# Fitting a nanobody to the helix and strand of a CheY-like protein

A site that places an exposed helix beside a strand poses a mixed chemical problem: a binder must cover hydrophobic side chains while accommodating nearby charges and backbone groups that would otherwise bond to water. Here the site belongs to a CheY-like chemotaxis protein from Leeuwenhoekiella aestuarii, and the binder is a 123-residue nanobody. Every structure and binding effect described here is computed, not measured.

Target sequence: MEIEILIVDDDPIFHLMISNLLKNLGVSKIKSILDPKEGLNYLLTHKDVPDILFLDINMPKLSGWQLLDSLNNSKVDLLSMKIYIVTSSIDKYDKDKSKEYNIVNFLNKPLKPNTLRKIVVEF

Starting nanobody: QVQLQESGGGLVQAGGSLRLSCAASGQTFSLDFMGWFRQAPGKEREFVALINLPDGDTYYADSVQGRFTISRDNAETTVYLQMNSLKPEDTAVYYCAALDLNGSSTFDPKLYWGQGTQVTVSS

Structure prediction before any mutation:
């Protein structure tokens, strides 16, 4: 089964880096969205959720937590999607907020290739 | 399809300067970003600089901030990397990259790489 990965992050450098790494691992179903409101709309309107979501927290106009809150108030099946939070730093609020959601892990920027390999291989 | 051709690499003494060029050809009007990555022997490819082609916004790795400048020639879709105050640690193969995100509507952002140009900084 070919995995489908959605990436929502306002940083174009992150999209370049992670897309290169994922393509080198043989992942071909990558969706890259810079605007978090477009990311939310994609998730709200798609019939099937992606297998993996890589989600930045600190984005303008809509934070990653606000995106998850909006999805939680919808009919989207958050439990079927593996969610990884990608961030440069994690504070107490982020740790507390993550307990409300089934977050698989927090990933530090810059994302290390071995970390991503383990995620894709173990899926 | 887009093809990328780098030029301008070479050998330079520490403290010196080089200017890299990357010419893009083919269906270049849809490109969102162009920029530079580098790879030293035995290390992972790392981000150097990126320019948003529509609006001209620039992005730099911390390690090159203030020493390197990315710029463009919109008429021919060529980007340049002016590298000043070069250090032995800047020694690497420099790759041009181009990214077409095509917004939120398609899978698989189109990522293009050049063949690379060697930069060697001697002490």
């Amino acid at each position: 089964m070919e995995i489908e990965i959605l990436i929502v992050d306002d940083d174009p450098i992150f999209h370049l880096m992670i897309s290169n790494l994922l393509k080198n691992l043989g992942v071909s179903k990558i969706k890259s969205i810079l605007d978090p409101k477009e990311g939310l709309n994609y998730l709200l309107t798609h019939k099937d959720v992606p297998d993996i979501l890589f989600l930045d927290i600190n984005m303008p106009k809509l934070s990653g937590w606000q995106l998850l809150d909006s999805l939680n108030n919808s009919k989207v099946d958050l439990l079927s999607m593996k969610i990884y939070i990608v961030t440069s730093s994690i504070d107490k609020y982020d740790k507390d907020k993550s307990k409300e959601y089934n977050i698989v892990n927090f990933l530090n920027k810059p994302l290390k290739p071995n970390t991503l390999r383990k995620i894709v291989v173990e899926f | 399809q887009v093809q990328l051709q780098e030029s301008g690499g070479g050998l330079v003494q520490a403290g010196g300067s080089l200017r890299l060029s990357c010419a893009a050809s083919g269906q270049t009007f849809s490109l969102d970003f162009m920029g530079w990555f580098r790879q030293a022997p035995g290390k992972e490819r790392e981000f150097v600089a990126l320019i948003n082609l529509p609006d001209g916004d620039t992005y730099y790795a911390d390690s090159v901030q203030g020493r390197f400048t990315i710029s463009r020639d919109n008429a021919e879709t060529t980007v340049y990397l002016q590298m000043n105050s070069l250090k032995p640690e800047d020694t690497a193969v420099y790759y041009c990259a181009a990214l077409d995100l095509n917004g939120s509507s398609t899978f698989d952002p189109k990522l293009y790489w050049g063949q690379g140009t060697q930069v060697t900084v001697s002490s």

Numbering is sequential along each chain and follows no antibody scheme; residues belong to the nanobody unless labelled as the target's. Initially, Phe33, Phe37, Phe47, Leu50, Tyr59, Leu99, Leu111 and Trp113 cover the target helix at Pro12, Ile13, Leu16, Met17 and Asn20. The third binding loop, CDR3, also reaches the target strand at Ile30 and Lys31. Each variant is compared with its parent, the best design so far.

## 1. Asp108→Asn

Asp108→Asn is predicted to impair binding. Asp108 pairs its backbone with that of target Ile30, whereas the variant cannot be placed reliably on the target. Asparagine could make the same hydrogen bond, so this contact does not explain the result.

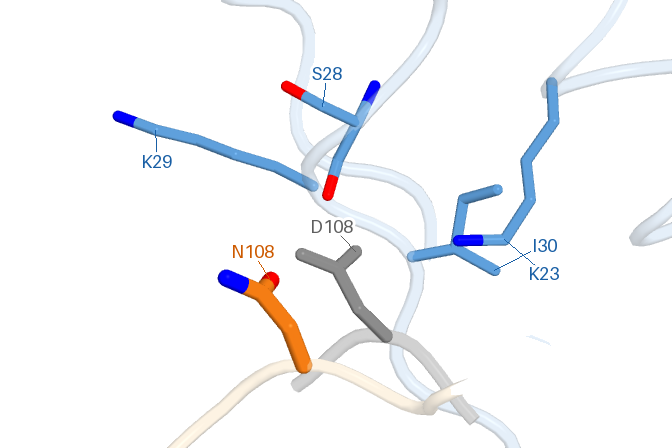
Asp108→Asn near target Lys23, Lys29 and Ile30, with the old side chain gray, the new one orange and target residues blue. Only one of the repeated predictions is pictured each time, with dashes for its possible hydrogen bonds; only those that persist from model to model count as bonds in the text.

## 2. Gly103→Ser

With Gly103→Ser, predicted binding is weaker. This CDR3 glycine has no persistent contact with the target, and the variant's placement is uncertain. The loop may need a backbone shape that glycine adopts more easily than serine.

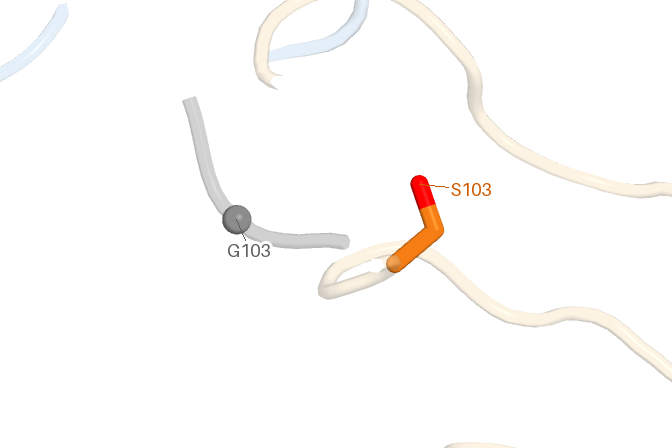
Gly103→Ser superimposed on the parent complex, with no target residue near enough to draw.

## 3. Tyr59→Phe/Phe107→Arg

Predicted affinity falls sharply with Tyr59→Phe/Phe107→Arg. In the parent, Tyr59 in CDR2 rests on target Pro12 and Ile13, and Phe107 in CDR3 lies against target Glu4, Ile30 and Lys31. No dependable arrangement emerges for the variant. Putting a charge in place of a packed ring is a plausible cause, although the lost tyrosine hydroxyl may also matter.

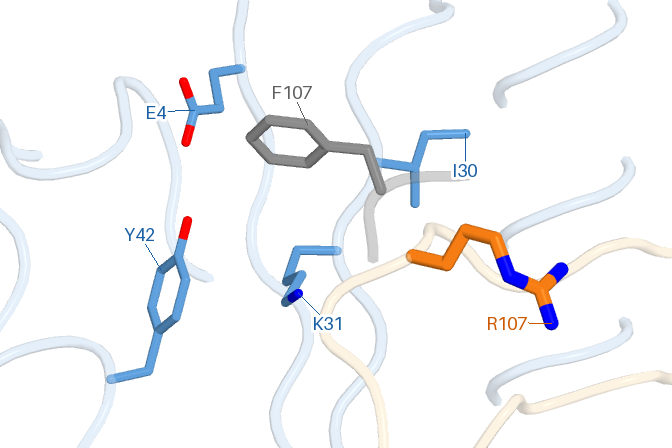
Phe107→Arg superimposed on the parent complex, beside target Glu4, Ile30, Lys31 and Tyr42.

## 4. Phe107→Ile/Asp108→Leu

The modelled interface deteriorates greatly with Phe107→Ile/Asp108→Leu. Both original residues meet target Ile30, through packing and backbone pairing respectively, but their replacements cannot be located with confidence. Added hydrophobicity alone seems insufficient to hold this segment on the strand.

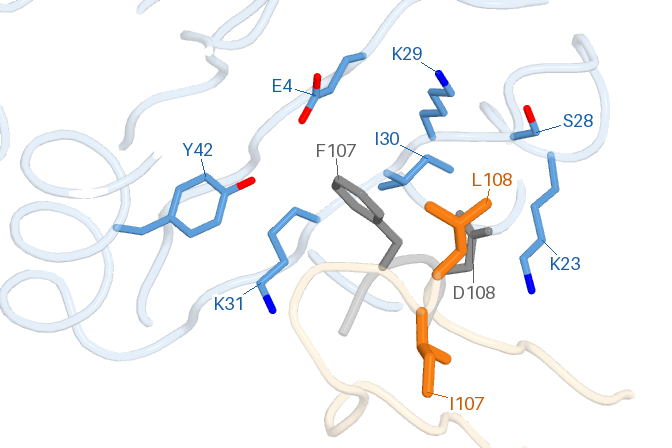
Phe107→Ile/Asp108→Leu near target Glu4, Lys23, Ile30 and Lys31.

## 5. Ser105→Asp/Pro109→Thr

Ser105→Asp/Pro109→Thr is predicted to improve binding, and this variant becomes the parent. Ser105 only grazes target Lys31, whereas Asp105 hydrogen-bonds to target His46 and makes a backbone-mediated bond with target Tyr42. Pro109 contacts target Lys23 and Ile30; Thr109 pairs backbones with target Ile30 and also bonds to the main chain of target Ile30 and Ser32.

Threonine supplies an amide hydrogen and a hydroxyl, both absent from proline, which probably suits an exposed strand. Phe107 additionally reaches target Ile5 and Leu6, and Asn102 gains a backbone bond with target Lys31. The two mutations' contributions cannot be separated.

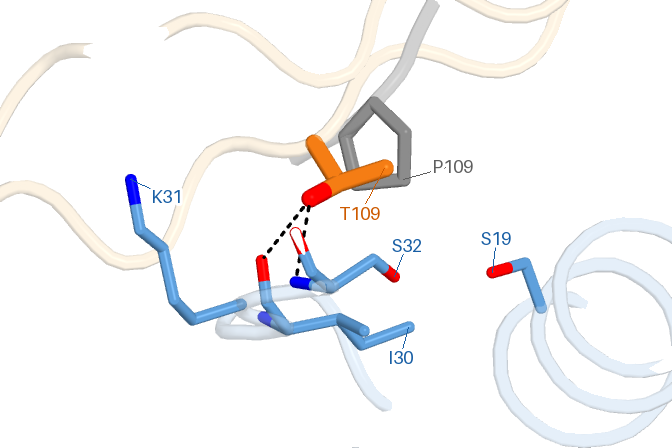
Pro109→Thr beside target Ser19, Ile30, Lys31 and Ser32.

## 6. Phe33→Trp/Leu111→Asn

Predicted binding is essentially unchanged by Phe33→Trp/Leu111→Asn, so the parent stays. In CDR1, Trp33 keeps the contact with target Pro12 but loses target Leu34. Leu111 lies against target Leu16, Ser19 and Asn20, while Asn111 hydrogen-bonds to target Ser19 and, through its backbone, target Lys23. New polar bonds may offset lost packing.

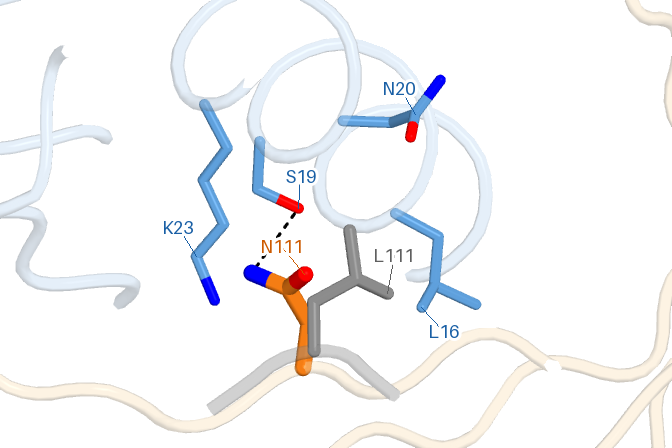
Leu111→Asn beside target Leu16, Ser19, Asn20 and Lys23.

## 7. Leu99→Ile/Phe107→Ile

Leu99→Ile/Phe107→Ile makes predicted binding much weaker. Ile99 retains target Leu16 and adds target His15. At the other position, Phe107 occupies a broad patch formed by target Glu4, Ile5, Leu6, Lys29, Ile30, Lys31, Tyr42 and Pro50, of which Ile107 reaches only Lys29. Neighbouring Ser104 and Asp105 also lose hydrogen bonds, suggesting that the ring helps seat the whole loop, though Ile99 may share responsibility.

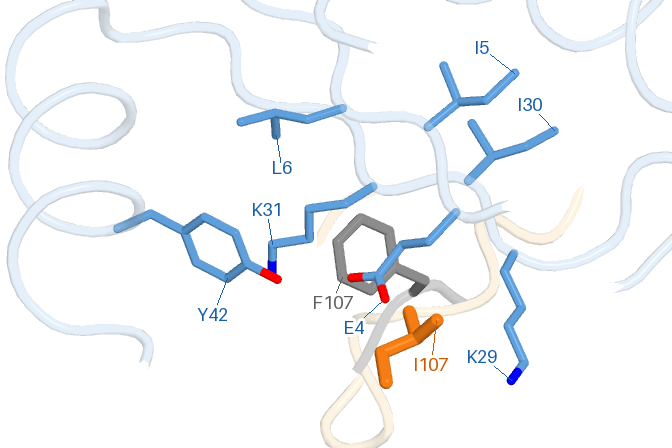
Phe107→Ile among target Glu4, Ile5, Leu6, Lys29 and Tyr42.

## 8. Asn102→Gln/Thr106→Glu

Asn102→Gln/Thr106→Glu leaves predicted affinity about level and is not retained. Gln102 loses the backbone bond that Asn102 makes with target Lys31, and Glu106, like threonine, only brushes that lysine. The added negative charge forms no salt bridge, and both side chains appear peripheral.

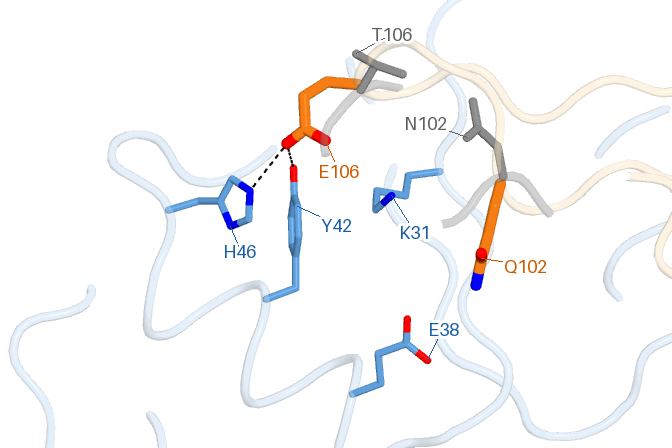
Asn102→Gln/Thr106→Glu near target Lys31, Glu38, Tyr42 and His46.

## 9. Ala98→Gly/Phe107→Asn

The modelled interface deteriorates with Ala98→Gly/Phe107→Asn. Gly98 gives up a marginal contact with target Leu16. Asn107 replaces the ring's extensive packing with glancing contacts to target Ile30, Lys31 and His46, and Ser104 and Asp105 again lose bonds. A small amide probably cannot fill this space, while glycine may also loosen the loop's base.

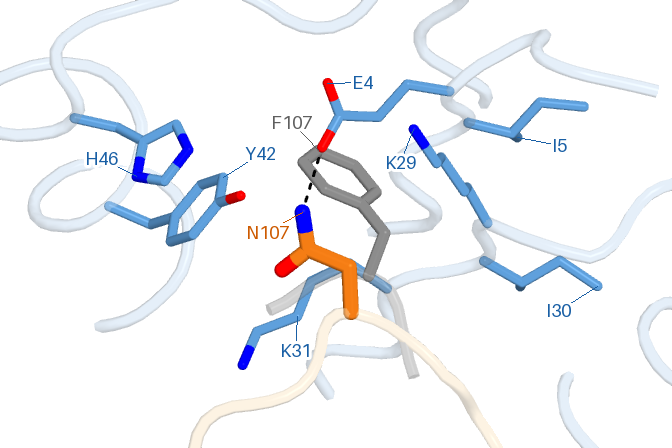
Phe107→Asn near target Glu4, Ile30, Lys31, Tyr42 and His46.

## 10. Asn102→Tyr/Thr109→Trp

Asn102→Tyr/Thr109→Trp is predicted to impair binding severely. The parent residues hydrogen-bond along the target strand from Ile30 to Ser32, but the variant has no well-defined position on the target. Tryptophan lacks threonine's hydroxyl and may be too bulky here, although an effect of Tyr102 cannot be excluded.

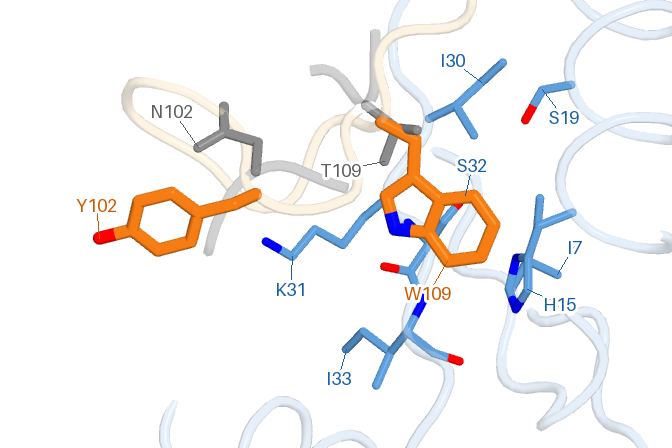
Asn102→Tyr/Thr109→Trp superimposed on the parent complex, near target His15, Ser19, Ile30, Lys31 and Ser32.

## 11. Asp108→Asn

On the current parent, Asp108→Asn raises predicted affinity and is carried forward. Backbone pairing with target Ile30 persists and Asn102 loses its bond to target Lys31, so the contacts offer no explanation for the gain. The same mutation is unfavorable in variant 1. Its effect therefore appears to depend on the loop around it, which now contains Asp105 and Thr109.

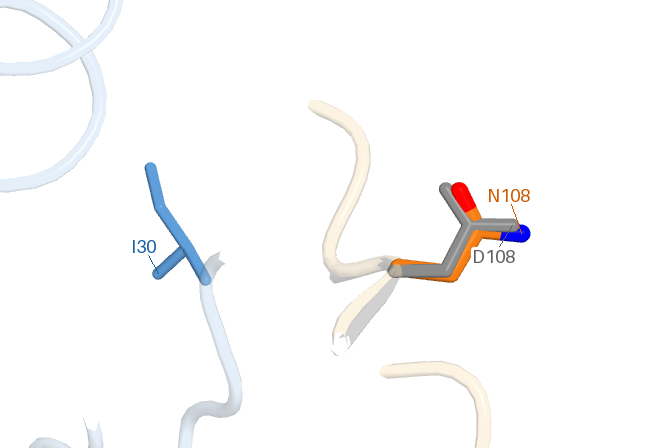
Asp108→Asn beside target Ile30.

## 12. Phe107→Glu

Predicted binding is weaker with Phe107→Glu. The ring's packing gives way to a backbone hydrogen bond with target Lys31. Although Asn102 gains a bond to that lysine, Ser104 loses one, and Asn108 no longer pairs with target Ile30. This single mutation isolates position 107 and suggests that the patch favors a broad nonpolar surface over a carboxylate, despite its flanking lysines.

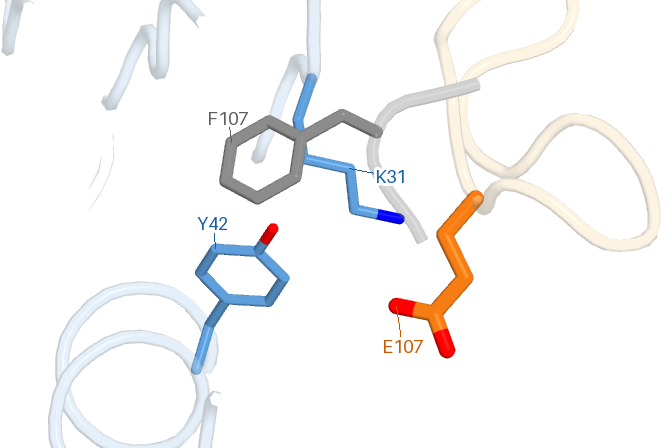
Phe107→Glu near target Lys31 and Tyr42, with the parent nanobody superimposed on the variant complex.

## 13. Asn102→Gly/Ser104→Pro

The modelled interface improves with Asn102→Gly/Ser104→Pro, and both mutations are kept. Gly102 gives up a faint contact with target Lys31, while Pro104 preserves serine's backbone bond to it. The backbones of Gly103 and Thr106 now bond to the same lysine, although Asp105 loses its packing against target His46. Glycine's freedom and proline's rigidity may together shape a turn that points carbonyl groups toward the lysine.

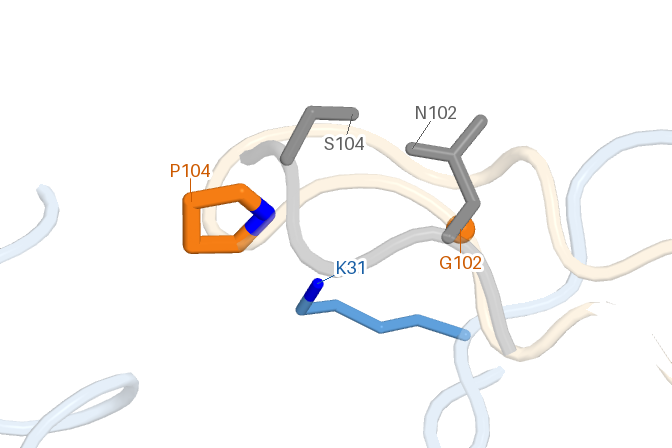
Asn102→Gly/Ser104→Pro beside target Lys31.

## 14. Leu99→Ile/Asp105→Met

With Leu99→Ile/Asp105→Met, predicted affinity falls steeply. Ile99 still meets target Leu16, but Met105 exchanges aspartate's hydrogen bond to target His46 for slight contact with target Tyr42 and His46. Pro104 also loses its bond to target Lys31, and Leu111 its contact with target Leu16. The missing polar anchor is a plausible cause, yet Ile99 also appears in the strongly unfavorable variant 7 and may be harmful itself.

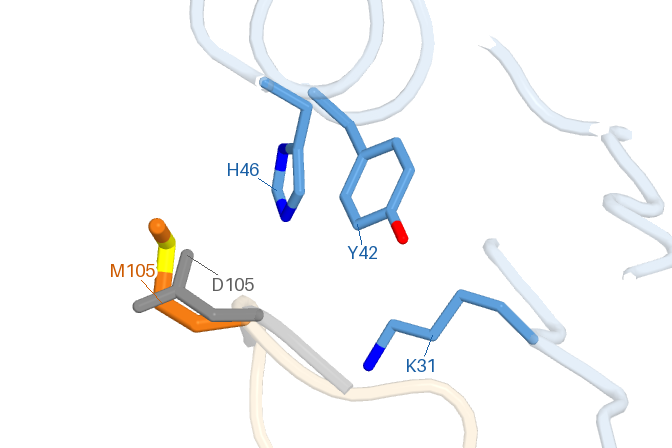
Asp105→Met near target Lys31, Tyr42 and His46.

## 15. Leu111→Asp

Predicted binding is stronger with Leu111→Asp, which joins the parent. Aspartate gives up leucine's contact with target Leu16 but adds hydrogen bonds to target Ser19 and Asn20 and a salt bridge with target Lys23. Elsewhere, Phe37, Ala97 and Leu99 gain helix contacts, while Leu50 leaves target Leu16 and Trp113 loses its bond to target Asn20.

This polar stretch of helix seems to suit a short carboxylate. The neutral result with Asn111 in variant 6 is consistent with a role for charge, although that variant has another mutation and a different parent.

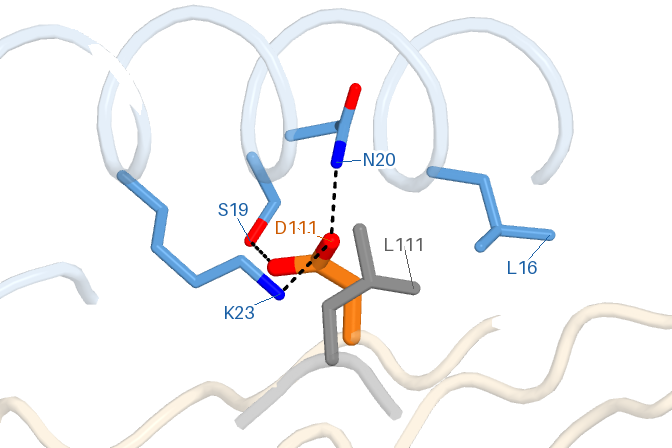
Leu111→Asp beside target Leu16, Ser19, Asn20 and Lys23.

## 16. Pro104→Lys/Phe107→Ile

Pro104→Lys/Phe107→Ile is predicted to impair binding. Lys104 loses proline's backbone bond to target Lys31 and merely skims the surface. Ile107 keeps target Glu4, Lys29, Ile30 and Lys31 but misses target Ile5, Leu6, Tyr42 and Pro50. Incomplete filling of the patch and a positive charge near the target lysine could both contribute.

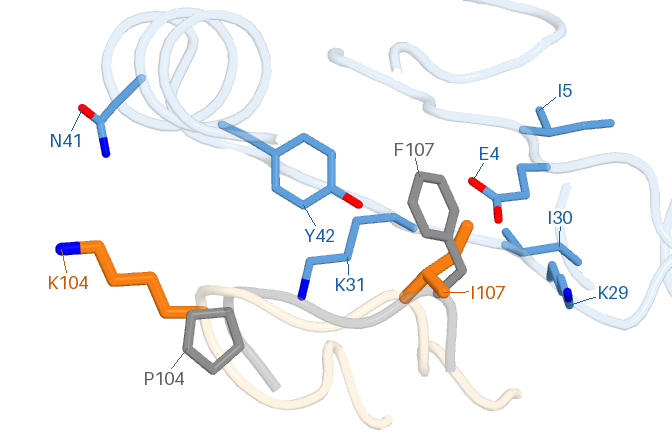
Pro104→Lys/Phe107→Ile near target Glu4, Lys29, Lys31, Asn41 and Tyr42.

## 17. Pro104→Gln

Pro104→Gln makes no appreciable difference to predicted affinity, and proline stays. Gln104 maintains the backbone bond to target Lys31, as serine and proline do. The main chain appears to matter more here than proline's ring.

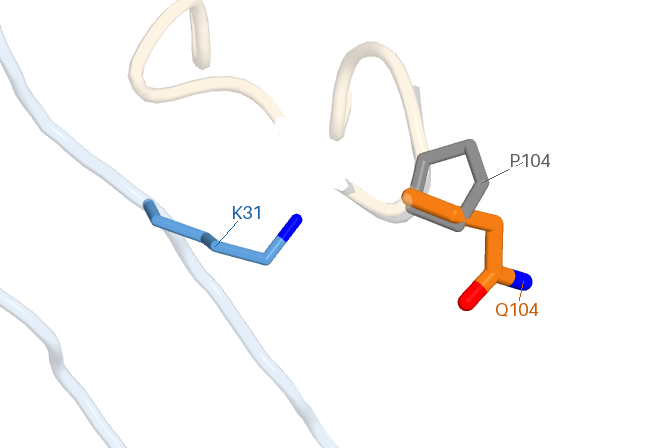
Pro104→Gln beside target Lys31.

## 18. Thr109→Asp

The modelled interface deteriorates greatly with Thr109→Asp. Aspartate preserves backbone pairing with target Ile30 and bonds to target Ser19 and Ser32, but loses threonine's additional bonds to the strand's main chain. Asp111 meanwhile loses its bonds to target Ser19 and Asn20. A carboxylate cannot donate hydrogen bonds as a hydroxyl does, and the two nearby aspartates may repel each other or compete for the same serine.

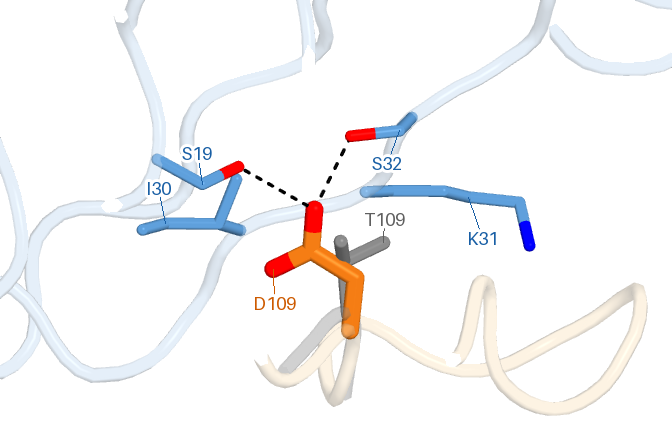
Thr109→Asp beside target Ser19, Ile30, Lys31 and Ser32.

## What the target asks of a binder

The best design is variant 15, which carries Asn102→Gly/Ser104→Pro/Ser105→Asp/Asp108→Asn/Pro109→Thr/Leu111→Asp, all in CDR3. Its predicted binding is much stronger than that of the starting nanobody, and its interface is modelled with confidence.

Final nanobody: QVQLQESGGGLVQAGGSLRLSCAASGQTFSLDFMGWFRQAPGKEREFVALINLPDGDTYYADSVQGRFTISRDNAETTVYLQMNSLKPEDTAVYYCAALDLGGPDTFNTKDYWGQGTQVTVSS

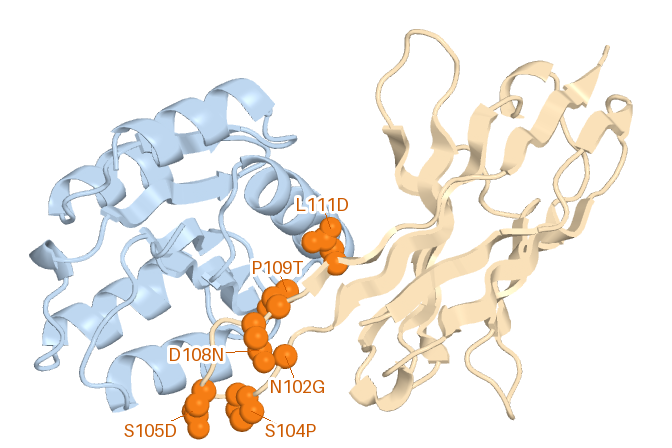
The final complex, with the target pale blue, the nanobody pale orange and side chains that differ from the start as orange spheres.

The predictions favor a binder that covers the target helix from Pro12 to Met17 with hydrophobic residues, here including Phe33, Phe37, Phe47, Leu50, Tyr59 and Leu99, while CDR3 follows the adjacent strand. In that loop they favor phenylalanine at 107, backbone pairing with target Ile30 at 108 and 109, and a small hydrogen-bond donor, threonine, at 109. Asparagine is preferred at 108 once Asp105 and Thr109 are present. Short carboxylates suit position 105, facing target His46, and position 111, facing target Ser19, Asn20 and Lys23. Positions 102, 104 and 106 tolerate some variety, apparently because the turn engages target Lys31 through its backbone.

The predictions disfavor aliphatic, polar or charged replacements for Phe107, aspartate at 109 and, in the starting loop, serine at 103. Tryptophan at 109, methionine at 105, lysine at 104 and isoleucine at 99 also look unfavorable, though the evidence for each comes only from paired mutations.